# Fitting a helical minibinder to a glyoxalase-family protein

A tryptophan marked our site, lying on a strand near a histidine and several methionines, with phenylalanines in the surrounding loops. It belonged to the target, a glyoxalase/fosfomycin resistance/dioxygenase domain-containing protein from Pseudomonadota.

The target sequence: MKIVTSLSFPGTCREAFDFYAGVLGGEITAATPYGEGFPGMPTPPQIRDWLMHCWLQVGDQAIMGSDMHPDFAPDMHKPKDGFDVTLHFARVEDARRIFEDLSQGGEVRMPFAESPWSPGFGGFTDRFGVPWMINTMPAPQA

The starting binder, of 65 residues: MSLKERKKMLKEHLAFHHARIDQILNMMIEAERKKKGGDKEYIRKLHEEKIMFFEEYVRKVSALN

Predicted structure:
Amino acid sequence: MKIVTSLSFPGTCREAFDFYAGVLGGEITAATPYGEGFPGMPTPPQIRDWLMHCWLQVGDQAIMGSDMHPDFAPDMHKPKDGFDVTLHFARVEDARRIFEDLSQGGEVRMPFAESPWSPGFGGFTDRFGVPWMINTMPAPQA
Amino acid sequence: MSLKERKKMLKEHLAFHHARIDQILNMMIEAERKKKGGDKEYIRKLHEEKIMFFEEYVRKVSALN
Repeated sequence: MKIVTSLSFPGTCREAFDFYAGVLGGEITAATPYGEGFPGMPTPPQIRDWLMHCWLQVGDQAIMGSDMHPDFAPDMHKPKDGFDVTLHFARVEDARRIFEDLSQGGEVRMPFAESPWSPGFGGFTDRFGVPWMINTMPAPQA
Repeated sequence: MSLKERKKMLKEHLAFHHARIDQILNMMIEAERKKKGGDKEYIRKLHEEKIMFFEEYVRKVSALN
């Protein structure tokens, strides 16, 4: 079994996933635009460059995304509340770097900081409206 | 990763990628059906597109065998 998050965007999926690929060191291995170009197919001009589906591979893990329009996805075209994507790191310097890079242009909800249970932990909503938490796992006990 | 394991992973990713495309096309069809003055020719073409994406999926999977 694999758990993979799928995110919805209002026409910004490619921009978001290019950004995530750069920050996380991943690769977009599949991306299909609405205007894929089968002869005679009617694609509305305003969504032609939007992505029906996008796959970002990061090591052995992945994140998926799609652009949704309120005309056919009224409940899915905008960010939802009540979740976050949490990234766990072994090293605090890696967690801090990703927190700083991924939160650029977004809104920090919880500044990245040490606590009694984590060398570094923080949360933000990124500039595309996706909520994240960045955690550093405690060192293994001796 | 072995070539066999990589091909299996690619086939699994292709299958879900197609399933998601098909789901989105179904959502577009349903939304158009609910419109006052919905375009029946557009709906027909979306159904054709579903078939063409499925045929493309079959070809891509076969190419990995």

Each candidate carried mutations in the binder and was compared with the best version so far, the working design. Every structure and change in binding was predicted, and none was measured.

## H13Y + M27F

On the binder's first helix, His13 rested against target Trp55, and Met27 against target Phe72 and Ala73. Carrying H13Y + M27F, the binder fell far short of the working design in predicted binding. It could not be placed reliably on the target, so any crowding by the larger rings remained conjecture.

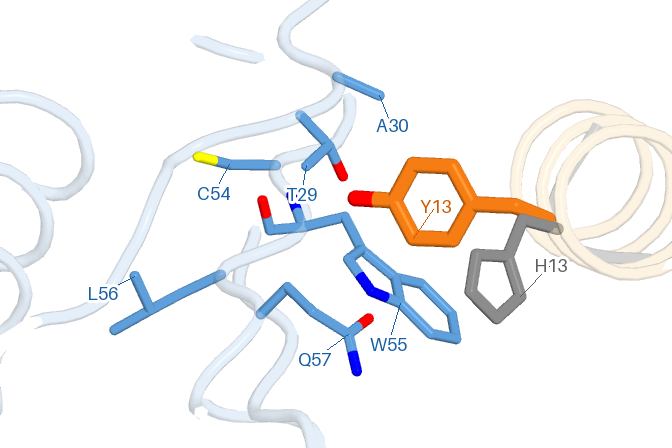
H13Y laid onto the starting pose, with the old side chain gray, the new one orange, and target residues, including Trp55 and Gln57, blue. The close-ups each come from a single predicted structure, whose polar contacts are dashed; only those that persist from model to model count as bonds in the text.

## E12D + R20Y

On the same helix, Glu12 grazed target Lys2, while Arg20 lay against target His53 and hydrogen-bonded to target Ser66. What this pair did to predicted binding was reduce it sharply. No dependable model of the complex emerged, leaving no contacts to explain the loss.

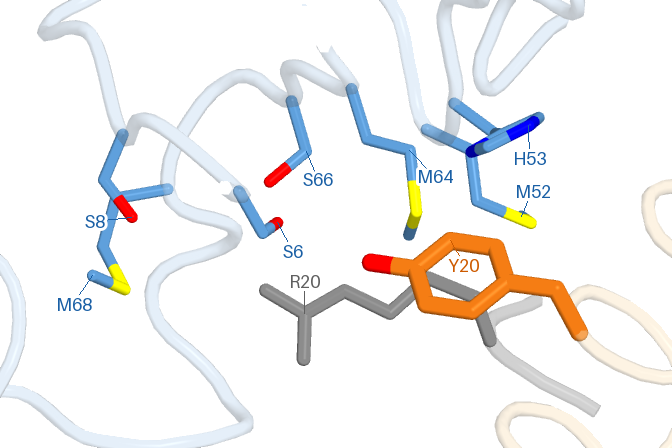
R20Y near target Ser66, His53 and Met64.

## H13N + R20H

Binder His13 still met target Trp55, and binder Arg20 met target His53 and Ser66. After H13N + R20H, computed binding improved, and this became the working design.

Asn13 stayed against target Trp55 and hydrogen-bonded to it and to target Thr29 and Gln57, while His20 settled on target His53 and Met64. Compact polar side chains may have suited these strands better than tyrosines, though neither mutation was tested alone.

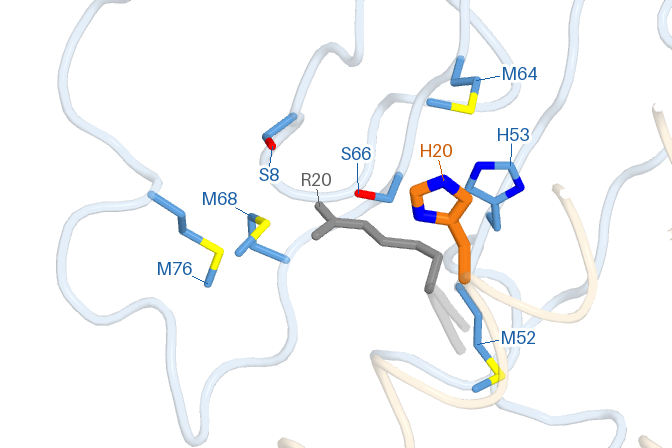
R20H beside target His53, Met64 and Ser66.

## F16I + E49T

Binder Phe16 now touched target Trp55. On the second helix, Glu49 lay along the target's loop residues Gly37, Phe38 and Met41, hydrogen-bonding to the Phe38 backbone. This candidate was expected to bind more tightly than the working design, and both mutations were carried forward.

Ile16 reached target Met64 as well as Trp55, and Thr49 kept the loop contacts without the hydrogen bond. A branched side chain may have fitted the strands better, or removing a charge may have suited the largely nonpolar loop.

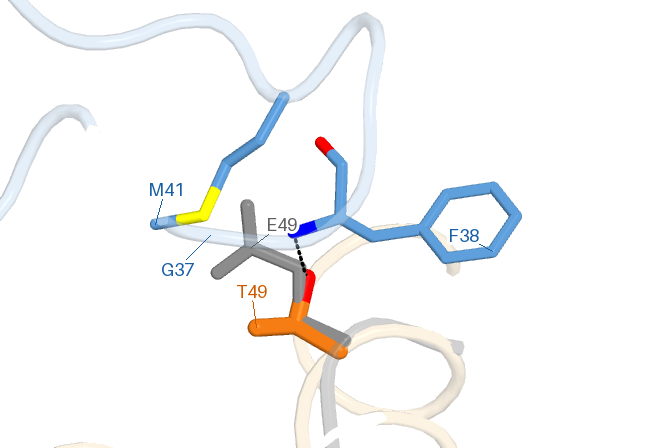
E49T beside target Gly37, Phe38 and Met41.

## M52E + E55K

Farther along the second helix, the binder's Met52 touched target Gly37, while its Glu55 had no regular partner. With M52E + E55K, the binder roughly matched the working design in modelled binding and was not kept. Neither new side chain engaged the target steadily, which probably made the charges easy to accommodate.

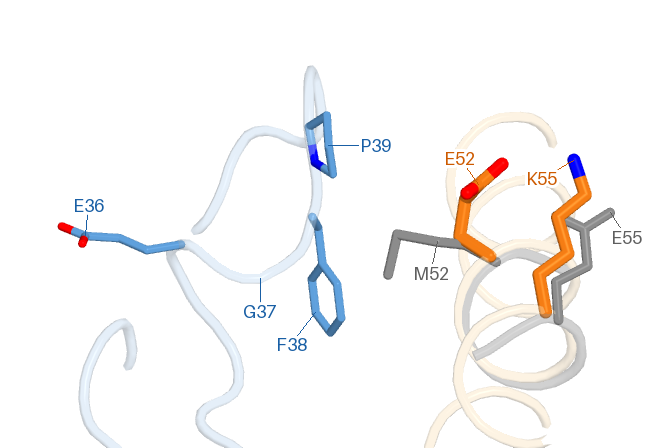
M52E + E55K near the target loop from Glu36 to Pro39.

## E32A + M52E

Binder Glu32, on the first helix, sat near the like charge of target Asp71, and binder Met52 touched target Gly37. What these mutations did to predicted binding was essentially nothing, so the working design stood. Ala32 made no lasting contact, and Glu52 leaned on target Phe38. The repulsion had perhaps cost little.

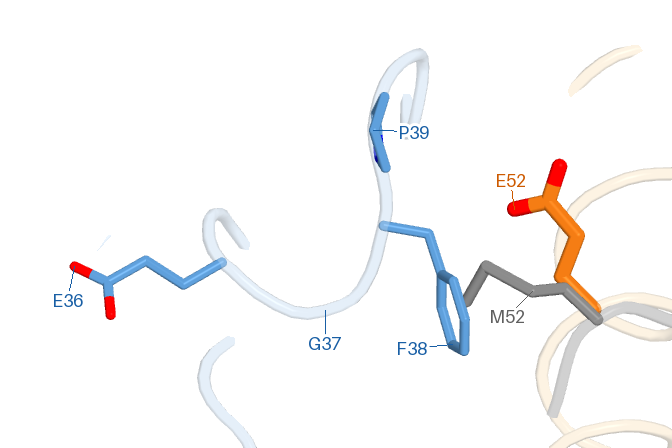
M52E near target Gly37, Phe38 and Pro39.

## M27F + M28N

Late in the first helix, Met27 met target Phe72, and Met28 met target Tyr34 and His69. Computed binding after M27F + M28N deteriorated severely.

Phe27 touched target Met68 and Phe72, while Asn28 touched only Phe72. Losing the nonpolar contact with target Tyr34 may have hurt, but so may the ring at binder position 27, which was also present in an earlier large loss.

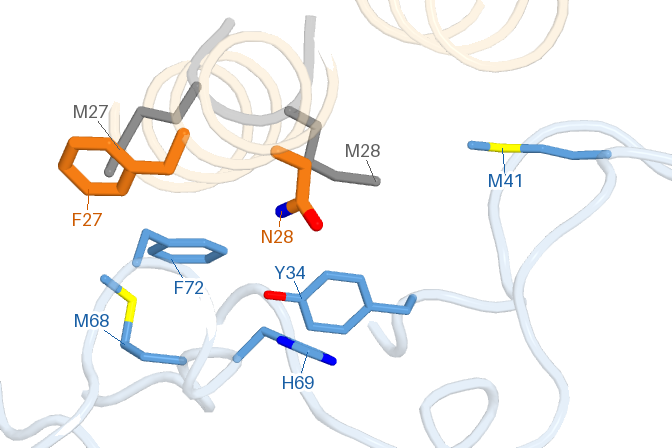
M27F + M28N among target Tyr34, Met68, His69 and Phe72.

## E12L + M28H

Binder Glu12 formed a salt bridge with target Lys2, and binder Met28 rested on target Tyr34 and His69. This candidate was predicted to bind far less tightly than the working design.

Leu12 only brushed the lysine. His28 kept both partners, added target Phe72 and hydrogen-bonded to Tyr34, but binder Asn13 lost contacts with target Trp55 and Gln57. The missing salt bridge, or a polar ring in a greasy spot, may have outweighed the gains.

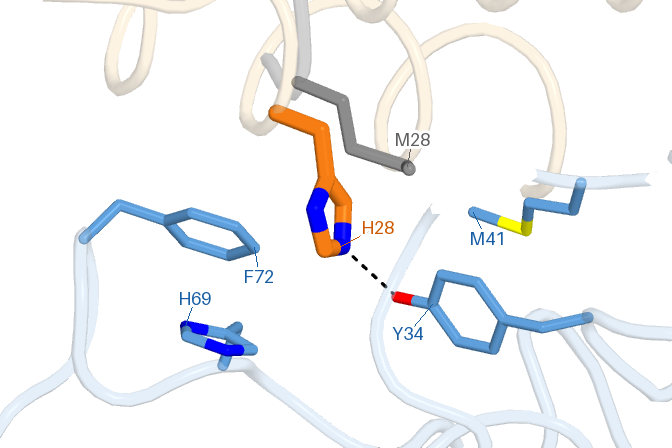
M28H among target Tyr34, His69 and Phe72.

## Y42G + M52K

On the binder's second helix, Tyr42 covered target Pro42 and Met52 touched target Gly37. Carrying Y42G + M52K, the binder underperformed the working design in predicted binding. Gly42 scarcely reached target Gly40 and Pro42, while Lys52 met target Phe38. Glycine removes packing surface and tends to loosen helices, a plausible cause, though the lysine may have contributed.

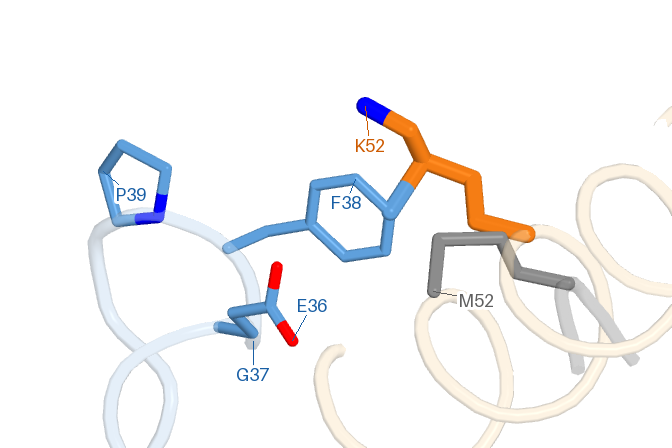
M52K near target Glu36, Gly37 and Phe38.

## I21H + Y42L

Midway along the first helix, Ile21 sat on target Thr32, Met52 and His53, while binder Tyr42 covered target Pro42. These mutations did almost nothing to computed binding and were left behind. Both replacements kept those partners, and His21 added a hydrogen bond to target Thr32. The preserved packing probably explained the tie.

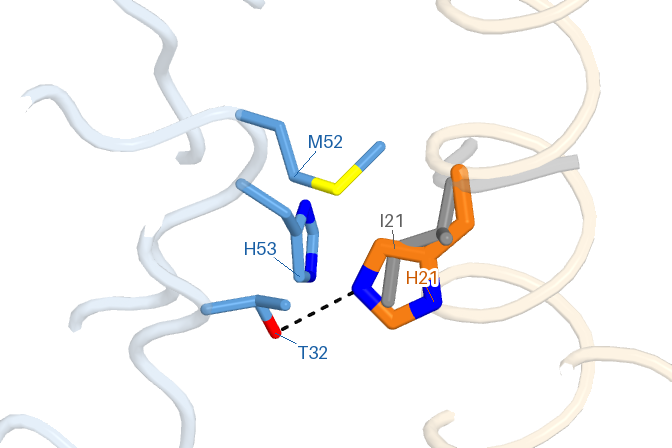
I21H against target Thr32, Met52 and His53.

## M27Y + E48G

Binder Met27 leaned on target Phe72, whereas Glu48, on the second helix, had no steady partner. After M27Y + E48G, modelled binding deteriorated greatly.

Tyr27 met target Met76 instead, Gly48 remained unengaged, and binder His20 lost its hydrogen bond to target His53. A ring at binder position 27 again accompanied a large loss, suggesting a poor fit, although glycine could also have weakened the second helix.

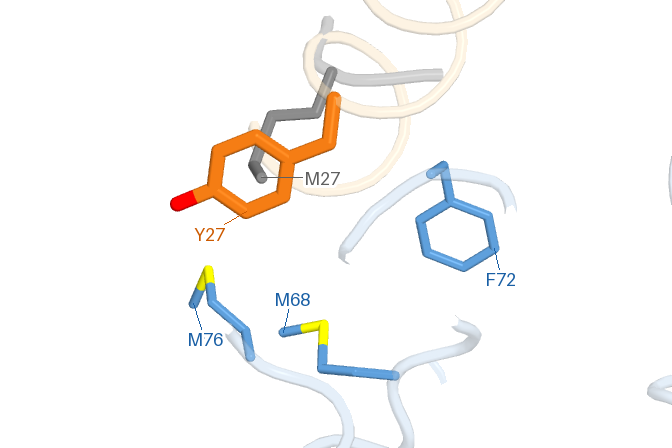
M27Y near target Met68, Phe72 and Met76.

## I21Y + K35Y

Binder Ile21 contacted target Thr32, Met52 and His53, and Lys35, in the binder's loop, formed a salt bridge with target Asp71. By prediction, this candidate might well have bound as tightly as the working design, which stayed in place.

Tyr21 kept the packing and hydrogen-bonded to target Thr32, while Tyr35 found no stable contact. Apparently binder position 21 had room for a ring, and the salt bridge was either dispensable or compensated for.

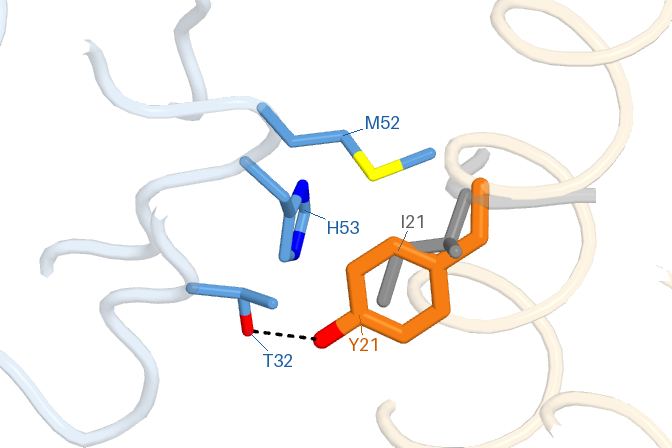
I21Y against target Thr32, Met52 and His53.

## I24M + A31R

On the first helix, Ile24 nestled among target Tyr34, Met52 and Phe72, and Ala31 touched target Asp71. With I24M + A31R, the binder trailed the working design in predicted binding.

Arg31 gained a salt bridge to target Asp71 and touched Phe72. Met24 met target Met52 and Met68 but left both aromatic rings. That lost packing may have mattered more than the new charge pair.

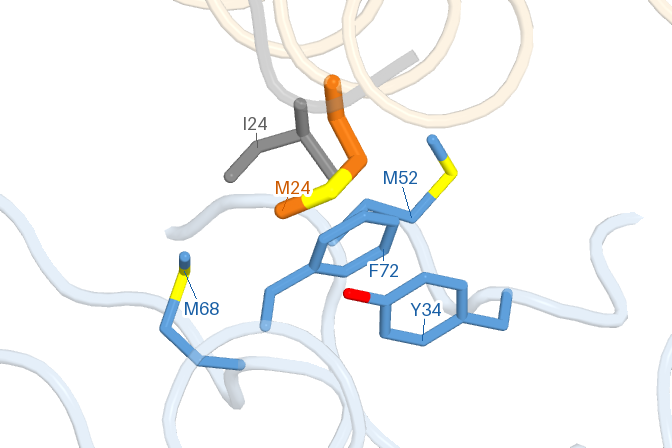
I24M among target Tyr34, Met52, Met68 and Phe72.

## M28Y + M52L

Binder Met28 lay against target Tyr34 and His69, and binder Met52 against target Gly37. The effect of this pair was to reduce computed binding. Tyr28 touched target Tyr34 and Phe72, and Leu52 had no steady partner. Since binder position 52 had lost contact before without evident cost, the bulky tyrosine seemed the likelier cause.

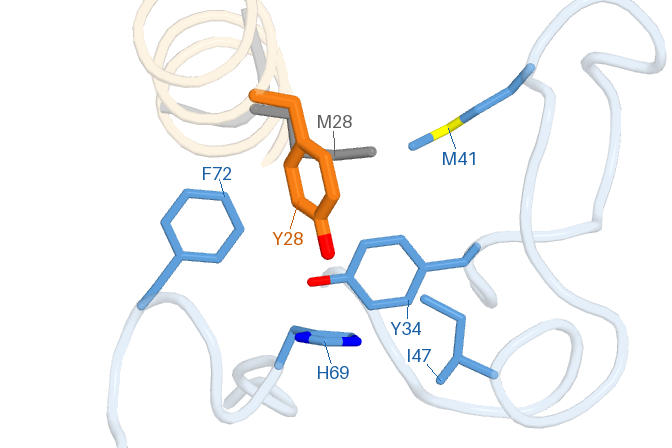
M28Y among target Tyr34, Met41, His69 and Phe72.

## M28I + L46F

Binder Met28 again started on target Tyr34 and His69, while Leu46, on the second helix, touched target Met41. Predicted binding after M28I + L46F remained comparable, and neither mutation was kept.

Ile28 met target Tyr34 and Phe72, and Phe46 merely skimmed target Met41 and Thr43. Isoleucine had the same partners as tyrosine, so its smaller, wholly nonpolar side chain may have made the difference.

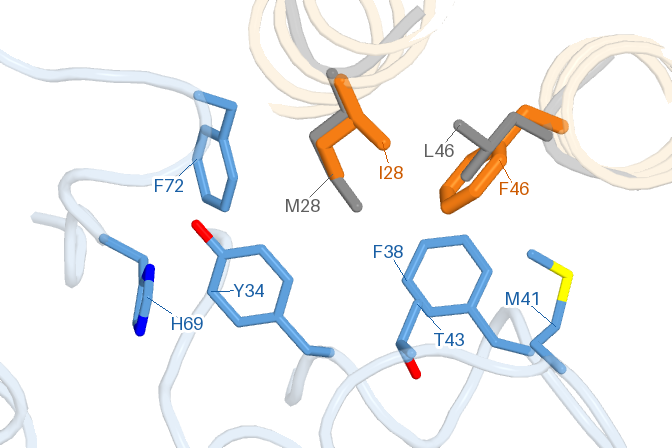
M28I + L46F near target Tyr34, Met41, Thr43 and Phe72.

## H17I + F53V

On the first helix, His17 touched target Ala30, His53 and Trp55, hydrogen-bonding to His53. On the second, Phe53 touched target Thr32 and Gly37. This candidate was expected to bind more tightly than the working design, and replaced it.

Ile17 lay against target His53 and Trp55 without the hydrogen bond, and Val53 met target Phe38. Nonpolar packing on the rings, or less bulk beside the loop, may have seated the helices better, but the two effects could not be separated.

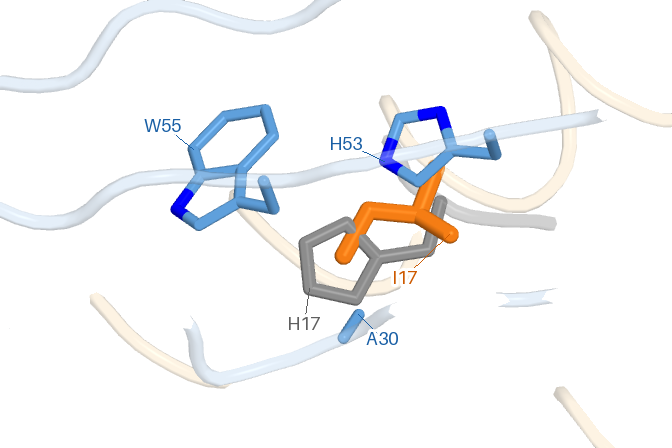
H17I beside target Ala30, His53 and Trp55.

## H13N + F16I + H17I + R20H + E49T + F53V

These mutations together gave the best design, with a confidently modelled interface and predicted binding far better than at the start.

Its sequence: MSLKERKKMLKENLAIIHAHIDQILNMMIEAERKKKGGDKEYIRKLHETKIMVFEEYVRKVSALN

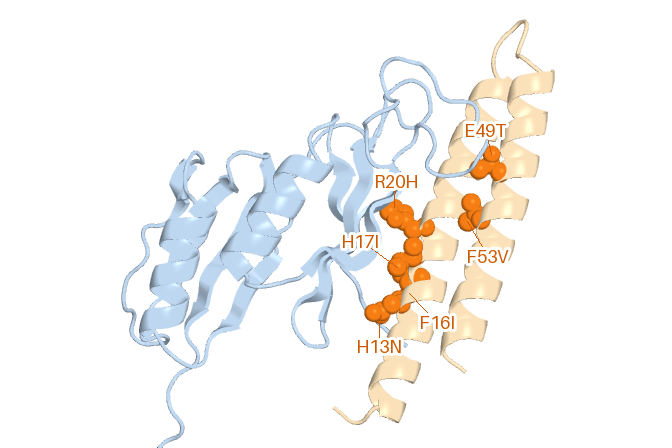
The final complex, with the target pale blue, the binder pale orange and the mutated side chains as orange spheres.

So what did this target want? Along its strands, the predictions favored a helix combining compact polar residues with branched nonpolar ones. Binder Asn13 hydrogen-bonded to target Lys2 and Gln57, and binder His20 to target His53. Binder Ile16 and Ile17 shared target Trp55, and binder Ile24 joined target Tyr34, Met52 and Met68.

At the target's loops, the predictions favored methionine at binder position 27 and methionine or isoleucine at 28, against target Phe72. They also favored the small Thr49 and Val53 of the binder against target Phe38, tyrosine or leucine at binder position 42 over target Pro42, and keeping binder Glu12 beside target Lys2. Binder position 21 tolerated rings, and position 52 tolerated glutamate.

Because mutations came in pairs, each preference was an inference. With that caution, the predictions argued against tyrosine at binder positions 13 and 20, methionine at 24, aromatic rings at 27, polar or aromatic residues at 28, and glycine in the second helix. They also gave little reason to trade good nonpolar packing for an extra hydrogen bond or salt bridge.